The binder covers a largely helical surface of ADP-ribosyl cyclase/cyclic ADP-ribose hydrolase from Bacillales, where a long helix, the C-terminal helices and a nearby strand form a hydrophobic patch with charged edges. All structures and binding outcomes here are computed predictions, not measurements.

Target sequence: MSVNIIMSQVKRLESDVASLNKKLSTERAKEAKAIDKAAKAQKKLISSKNATTLRSAQRDLQSAMSAEQKSKEEQAKLSKQIANKTKSLSTKRTSLAKEQTKQRENHQKELEKLQKESIAIQKAQIKEQLEVINSSTFEEKEYDVFISHASEDKESFVKPLTIALKKAGIKTWYDADQIGWGQSIRQSIDKGLIKSRFCMIILSQNFLDKYWTNYELNGIFQKDSSTQDSIILPIWHNVTRDEIQKRNLTLTDRLALNTAIHSTEDIVNAMLNLLQPFQEEIEIMDSI

Starting minibinder: GKSAQEIFDELLEKYSDKFSEKFLQLARVVFRRNYNIYRFLQGFPPGDDDDDDFFNKDFLERIVKRLVERGPEAKDNKEALRIVNSIIIDLMIQ

Predicted structure:
């Protein structure tokens, strides 16, 4: 039985008890009036010598005594009804507390399940990219990094980042054709991956607005056989976790560098650290 | 504390007499490559790794133990690379 149903039953029982207590108070007032009328009639019976007054006073006394008794009987009935309703109310309040505890426990279990699922998604996404390393000897690429971005981010972020990367000796490019439209994000990523070791995806509000369908966003980290030796690197740019969640719950579970926390210099240094082991590996493999 | 790379390098050095110098160089580089990619995809730039519960000493010992078991199978640099890469990635994605 749901918490809302039990709460409604408790509220109805509370209203019933309140109504019965009001009726009990009214009956107590009726008893008080009957006692007063009986006292007045008794006073007349003691003090009067008039036969008409004595007959009237006797009638009034009997009527008041009957009203008193009737009120006492009704009070006993109401008191029993209040006791029964109060017992039912206590039982329902216990049931309500039990169901509220169960609901809180189920909510906690659901939160734990969602956290576990988020961790599993992150592991699967990392596994997918790390398997590119297991599947091939790395071939030389024309470029170190390709930057996939929304055209609105080009002048403010991508151009300055590209200059900084190139200054550090990193062979960097981005597709100027992204100024136009009609090109899917998948095609842009694939084009970059063919020629580059890394494809950096700038996940900005502009990017999310342009590619907001969950189908396109859910597939951005998938690779085919021609690009399996390349790695996709997400960068969050000028977005909050809440903004990402509103557009794509799957992307919310992806951790990545974030320009709110990490400077352009941090990104350049991270790329140098990613590239250096590949260069060393090539040198070790070339030596005999 | 020590970084995961530092712990891995120390553990690997403990068994250095079981490997050629080239194999040791390759194992250190392949671990660093995969670890740096893993950390980047977690949102942590390489070199800031003190809070990595996944790459603890017990996990790194499992990698090195597997390298000791399979490393001698390698007959050339290409096979050594394949073995090292396979062991490190298989354990990372468990």
């Amino acid at each position: 039985m749901s918490v809302n149903i039990i709460m409604s039953q408790v509220k109805r029982l509370e209203s019933d008890v309140a109504s019965l207590n009001k009726k009990l108070s009214t009956e107590r007032a009726k008893e008080a009036k009957a006692i007063d009328k009986a006292a007045k009639a008794q006073k007349k019976l003691i003090s009067s010598k008039n036969a008409t007054t004595l007959r009237s006073a006797q009638r009034d006394l009997q009527s008041a005594m009957s009203a008193e008794q009737k009120s006492k009987e009704e009070q006993a009935k109401l008191s029993k009804q209040i006791a029964n309703k109060t017992k039912s109310l206590s039982t329902k309040r216990t049931s309500l507390a039990k169901e509220q505890t169960k609901q809180r426990e189920n909510h906690q279990k659901e939160l734990e399940k969602l956290q576990k699922e988020s961790i599993a998604i992150q592991k699967a996404q990392i596994k997918e990219q790390l398997e590119v390393i297991n599947s091939s000897t790395f071939e030389e690429k024309e470029y170190d990094v390709f930057i996939s971005h929304a055209s609105e981010d080009k002048e403010s972020f991508v151009k300055p980042l590209t200059i900084a990367l190139k200054k550090a000796g990193i062979k960097t490019w981005y597709d100027a054709d992204q100024i136009g439209w009609g090109q899917s994000i998948r095609q842009s990523i694939d084009k970059g991956l063919i020629k580059s070791r890394f494809c950096m995806i700038i996940l900005s509000q502009n990017f999310l607005d342009k590619y907001w369908t969950n189908y396109e966003l859910n597939g951005i980290f998938q690779k085919d056989s021609s690009t399996q030796d390349s790695i996709i690197l997400p960068i969050w740019h000028n977005v909050t976790r809440d903004e990402i969640q509103k557009r794509n719950l799957t992307l919310t579970d992806r951790l990545a560098l974030n320009t709110a926390i990490h400077s352009t210099e941090d990104i350049v240094n991270a790329m140098l650290n990613l590239l250096q082991p590949f260069q060393e590996e090539i040198e070790i493999m070339d030596s005999i | 504390g020590k970084s995961a790379q530092e712990i891995f390098d120390e553990l690997l050095e403990k068994y250095s007499d079981k490997f050629s110098e080239k194999f040791l160089q390759l194992a250190r580089v392949v671990f660093r490559r995969n670890y740096n990619i893993y950390r980047f995809l977690q949102g942590f730039p390489p070199g800031d790794d003190d809070d990595d519960d996944f790459f603890n000493k017990d996990f790194l010992e499992r990698i090195v133990k597997r390298l000791v078991e399979r490393g001698p199978e390698a007959k050339d640099n290409k096979e050594a690379l394949r073995i090292v890469n396979s062991i490190i990635i298989d354990l990372m994605i468990q």

The binder has 94 residues, and every residue named here with a number above 100 belongs to the target. Binder helix 2 supplies most of the starting interface. Its I37 and F40 sit among hydrophobic target residues such as L130, L233 and L274, while R32 and R33 form salt bridges with E280 and E281. The following loop and helix 4 add further contacts.

In trial 1, the sequence containing N34I/F40L/K78V is predicted to bind far more loosely than the starting design, which remains the running best. Before the swaps, N34 lies against target L130, K78 on helix 4 only grazes T137 and M285, and F40 nestles among L233, I235, L257, A270 and L274. The variant cannot be placed reliably on the target, so its contacts are unknown. Leucine may be too small to fill the space of the aromatic ring, but the three swaps cannot be separated.

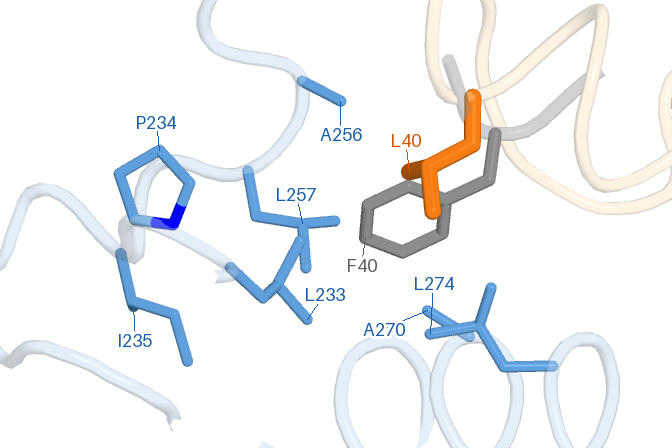
F40L is shown near target L233, I235, L257 and L274, with the old side chain gray, the new one orange and target residues blue. Throughout, dashed lines are the polar contacts of just the one model drawn; some don't hold up in repeat predictions, and the text doesn't count them.

In trial 2, a change is made to the binder: P45L. The predicted outcome for binding is an improvement, and this becomes the running best. In the loop after helix 2, proline rests against target H262. Leucine keeps that contact and also reaches L257 and D266. The longer nonpolar side chain probably helps by covering more of the edge of the patch that holds F40.

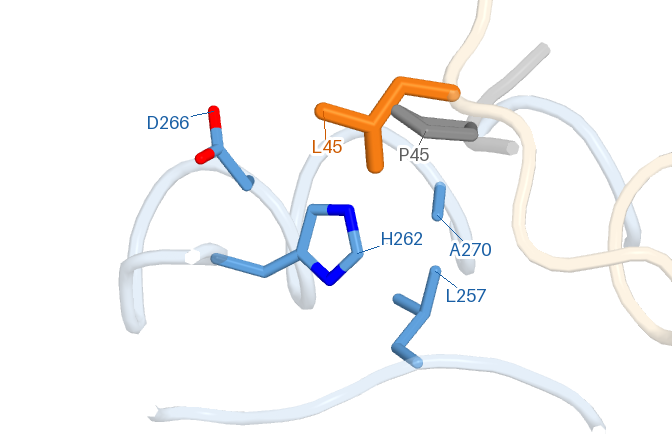
P45L is shown with target L257, H262, D266 and A270.

Trial 3 evaluates R32K. This binder is expected to bind about as strongly as the running best, and the swap is not kept. On helix 2, arginine makes a hydrogen bond to target Q276 and a salt bridge to E280. Lysine keeps the salt bridge and exchanges the hydrogen bond for contact with P277, suggesting that either positive side chain suits this acidic spot.

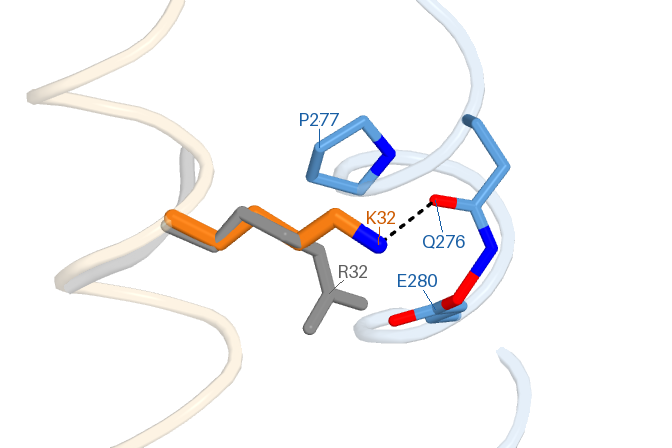
R32K is shown with target Q276, P277 and E280.

In trial 4, the sequence containing N36Y/L45Q/N85Y is modelled as binding far more loosely and is dropped. In the running best, N36 on helix 2 and N85 on helix 4 hydrogen-bond to the target backbone at N273 and I133 respectively, and L45 covers L257, H262 and D266. No dependable binding mode emerges for the variant. The tyrosines may crowd close approaches to the backbone, and glutamine may weaken the loop's nonpolar contact, though neither effect is isolated.

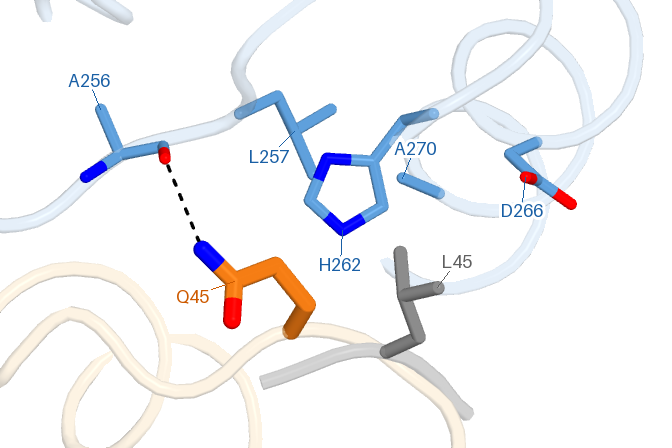
L45Q is shown with target L257, H262 and D266.

In trial 5, the binder receives I37Y/G43W/S86L. The computed outcome for binding is a large decline, so the running best stands. Y37 keeps isoleucine's contacts with target L130, I231 and L274, reaches I133 and hydrogen-bonds to Q129. In the loop, W43 lies against L257, H262 and A270, where glycine made only slight contact, while L86 on helix 4 loses serine's faint touch on N134. Meanwhile F40 loses I235, and L45 loses L257 and H262. The added bulk may displace useful contacts, with tryptophan taking over the surface L45 occupied.

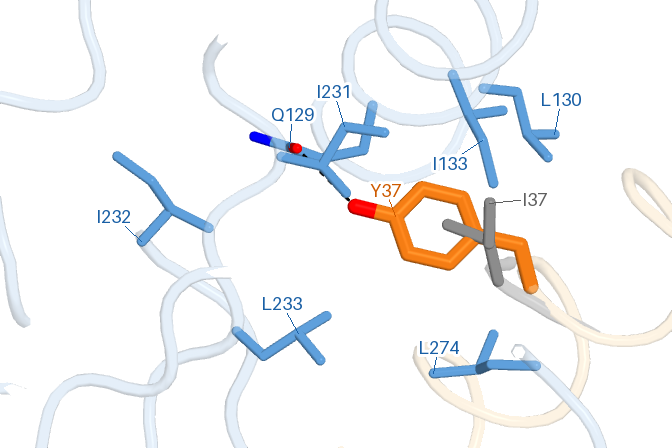
I37Y is shown with target Q129, L130, I133, I231 and L274.

Trial 6 evaluates V29H/N36I/S86Q. This binder is predicted to bind more weakly than the running best and is set aside. On helix 2, H29 retains valine's contacts with target P277, E280, E281 and I284 and adds a hydrogen bond to E281. Q86 gains one to N134. I36 rests against N273, L274 and P277, but its side chain cannot make asparagine's hydrogen bond to the N273 backbone, and L26 loses M285. These losses may outweigh the new polar contacts.

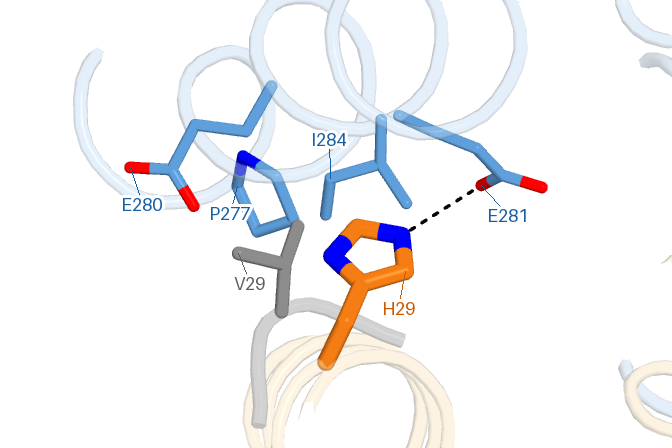
V29H is shown with target P277, E280, E281 and I284.

In trial 7, the sequence containing N34Q/Q42L/F44R is predicted to bind more tightly, and all three swaps enter the running best. At the end of helix 2, L42 keeps glutamine's contact with target I126 and extends to K123. Like the residues they replace, Q34 only brushes L130 and I133, and R44 in the loop only brushes L257. Elsewhere Y38 gains L130 and F40 gains M271, while M92 loses L130 and I93 loses K127. Leucine against an isoleucine and the hydrocarbon stem of a lysine is a plausible source of the gain, but it is not tested alone.

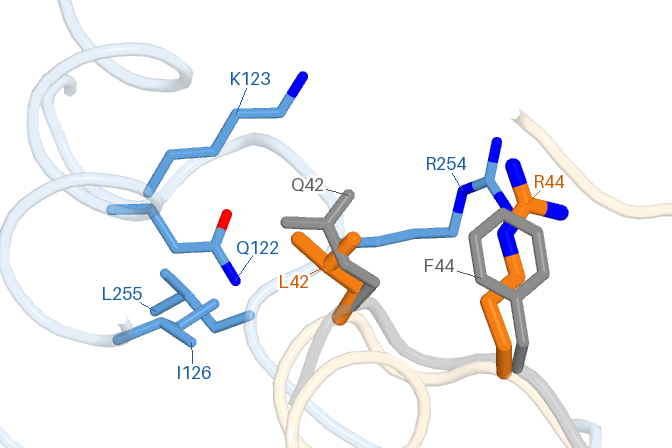
Q42L and F44R are shown with target K123, I126, R254 and L255.

In trial 8, the change to the binder is L41Q/L42Q/V84I. The modelled outcome for binding is a decline, and nothing is carried forward. L41 had been tucked against target I126 and L233, whereas Q41 hydrogen-bonds to the backbone of D229 and I232. Q42 leaves K123 and I126 and merely skims L255 and A256. Position 84 on helix 4 makes no lasting contact either way. The binder shifts, with I37 trading L130, I231 and F278 for F198 and S230. The two leucines may therefore help hold this end of helix 2 in place.

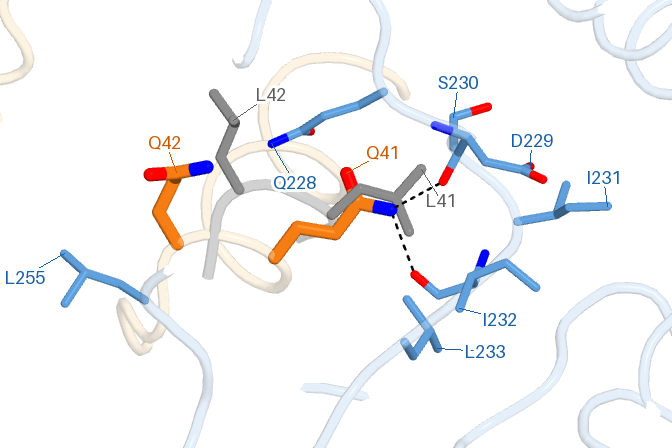
L41Q and L42Q are shown with target D229, I232, L233 and L255.

Trial 9 evaluates N85G. This binder is expected to bind more weakly than the running best, so asparagine stays. N85 has no stable target contact in the current design, and glycine only grazes N134. R33 and N36 gain contacts, while L26 loses M285, Y38 loses L130 and F54 loses K127. The contacts at position 85 do not explain the decline; glycine's flexibility may make helix 4 less stable.

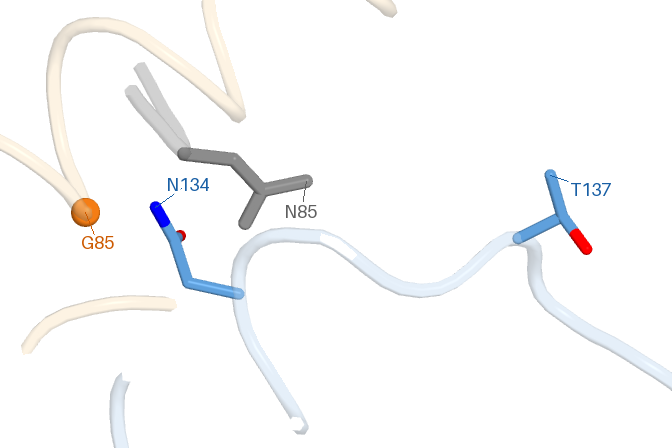
N85G is shown with target N134 and T137.

In trial 10, the sequence containing Q25R binds with essentially unchanged predicted tightness and is not adopted. Both side chains lean on target I284 from the early part of helix 2, and the added charge finds no salt bridge. Contacts from K22, Y38 and F40 to I284, L130 and M271 respectively drop away without evident cost.

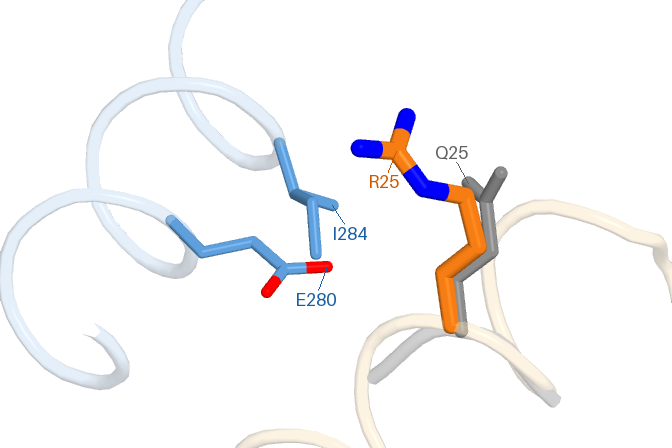
Q25R is shown with target E280 and I284.

In trial 11, a swap is made in the binder: N77S. The computed outcome for binding is no real change, and N77 stays. Asparagine and serine both meet target M285 from helix 4, so the amide group appears unnecessary for this contact.

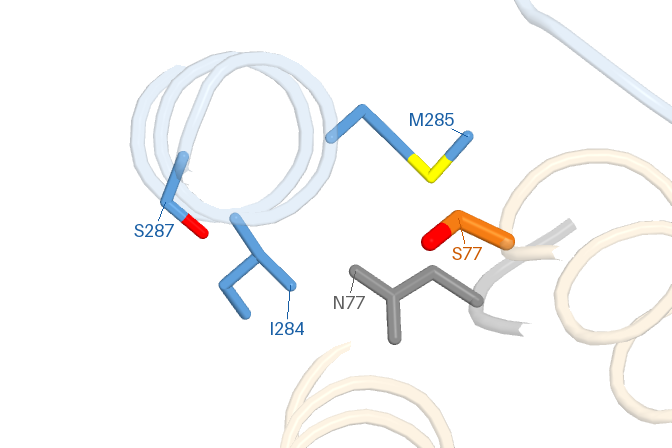
N77S is shown with target I284, M285 and S287.

Trial 12 evaluates Q25A/I37M/L42Q. This binder is modelled as binding more weakly than the running best and is discarded. A25 still touches target I284. M37 keeps L130, I231 and L274 and gains I133 and L233, but gives up F278. Q42 again leaves K123 and I126, retaining only a faint contact with A256, and new backbone hydrogen bonds form from L41 to A256 and from G43 to H262. L42Q is shared with trial 8, which hints that leucine matters here, although other swaps accompany it both times.

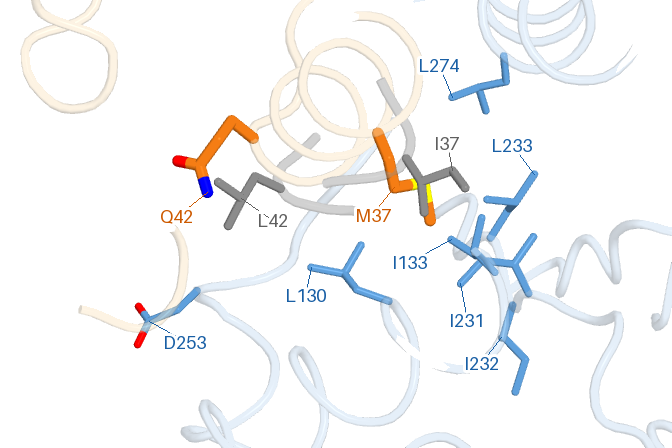
I37M and L42Q are shown with target L130, I133, I231, L233 and L274.

In trial 13, the sequence containing V29N is predicted to bind about as tightly as the running best, which keeps valine. Asparagine stays against target P277, E280 and I284, loses E281 and adds a hydrogen bond to the P277 backbone. This mixed polar and nonpolar surface seems to accept either compact side chain.

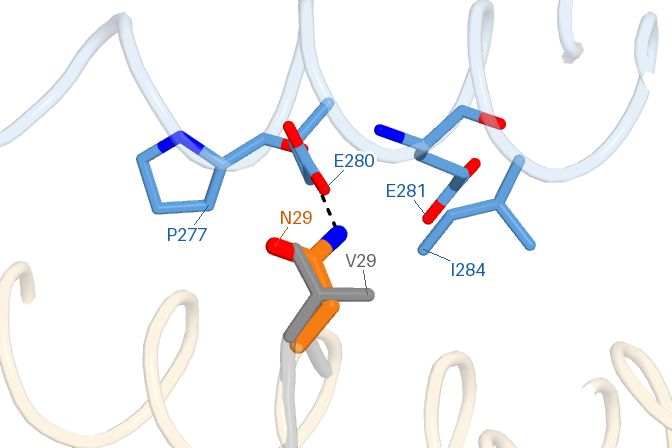
V29N is shown with target P277, E280, E281 and I284.

In trial 14, the binder receives R44F, restoring the starting residue. The expected outcome for binding is no appreciable change, so R44 remains. Either side chain makes only glancing contact with target L257. This suggests that the gain in trial 7 comes from Q42L, N34Q or both, and does not need the arginine.

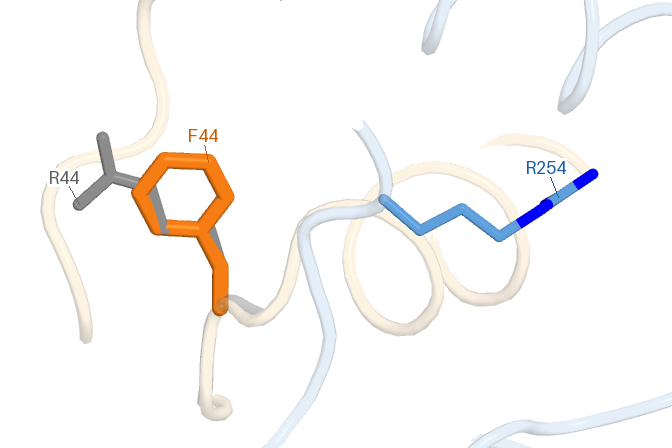
R44F is shown with target R254.

Trial 15 evaluates G43E. This binder is predicted to bind more weakly than the running best, and glycine is retained. Glycine lies lightly alongside target L255, A256, L257 and H262. Glutamate brushes only A256, and F40 loses M271, although the Q94 backbone gains a hydrogen bond to K127. The loop may need glycine's small size or backbone freedom, which would also fit the decline of the G43W variant in trial 5.

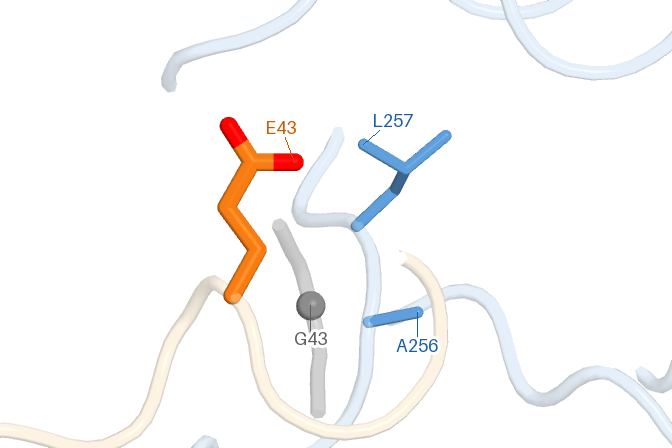
G43E is shown with target A256 and L257.

The best design overall comes from trial 7 and carries N34Q/Q42L/F44R/P45L. It is predicted to bind far better than the start, with a confidently modelled interface.

Final sequence: GKSAQEIFDELLEKYSDKFSEKFLQLARVVFRRQYNIYRFLLGRLPGDDDDDDFFNKDFLERIVKRLVERGPEAKDNKEALRIVNSIIIDLMIQ

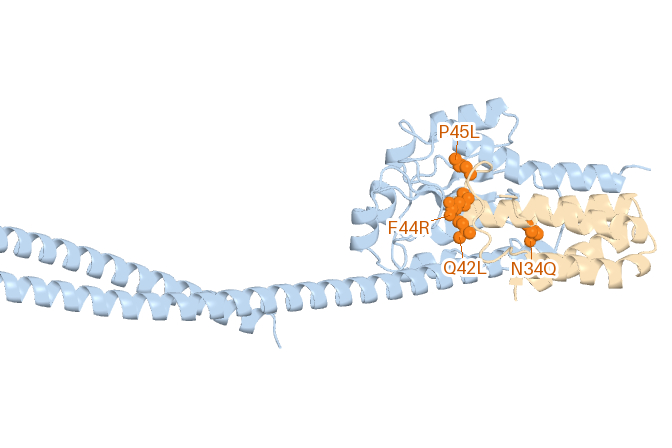
The whole final complex is shown with the target pale blue, the binder pale orange and the side chains that differ from the start as orange spheres.

Against this target, the predictions favor a helix that lays binder I37, Y38, F40 and L41 into the hydrophobic surface around target I126, L130, L233 and L274. Leucines extend that cover at position 45, where the benefit is isolated, and probably at 42. The polar contacts come from arginine or lysine at 32 facing E280, R33 facing E281 and N36 bonding to the N273 backbone. Positions 25, 29, 44 and 77 tolerate the single swaps tried without gaining from them. The predictions favor keeping glycine at loop position 43 and avoiding it at helical position 85. With less certainty, because the swaps come in groups, they also argue against shrinking F40, replacing I37 or N36 with larger or longer side chains, and putting glutamine at 41, 42 or 45.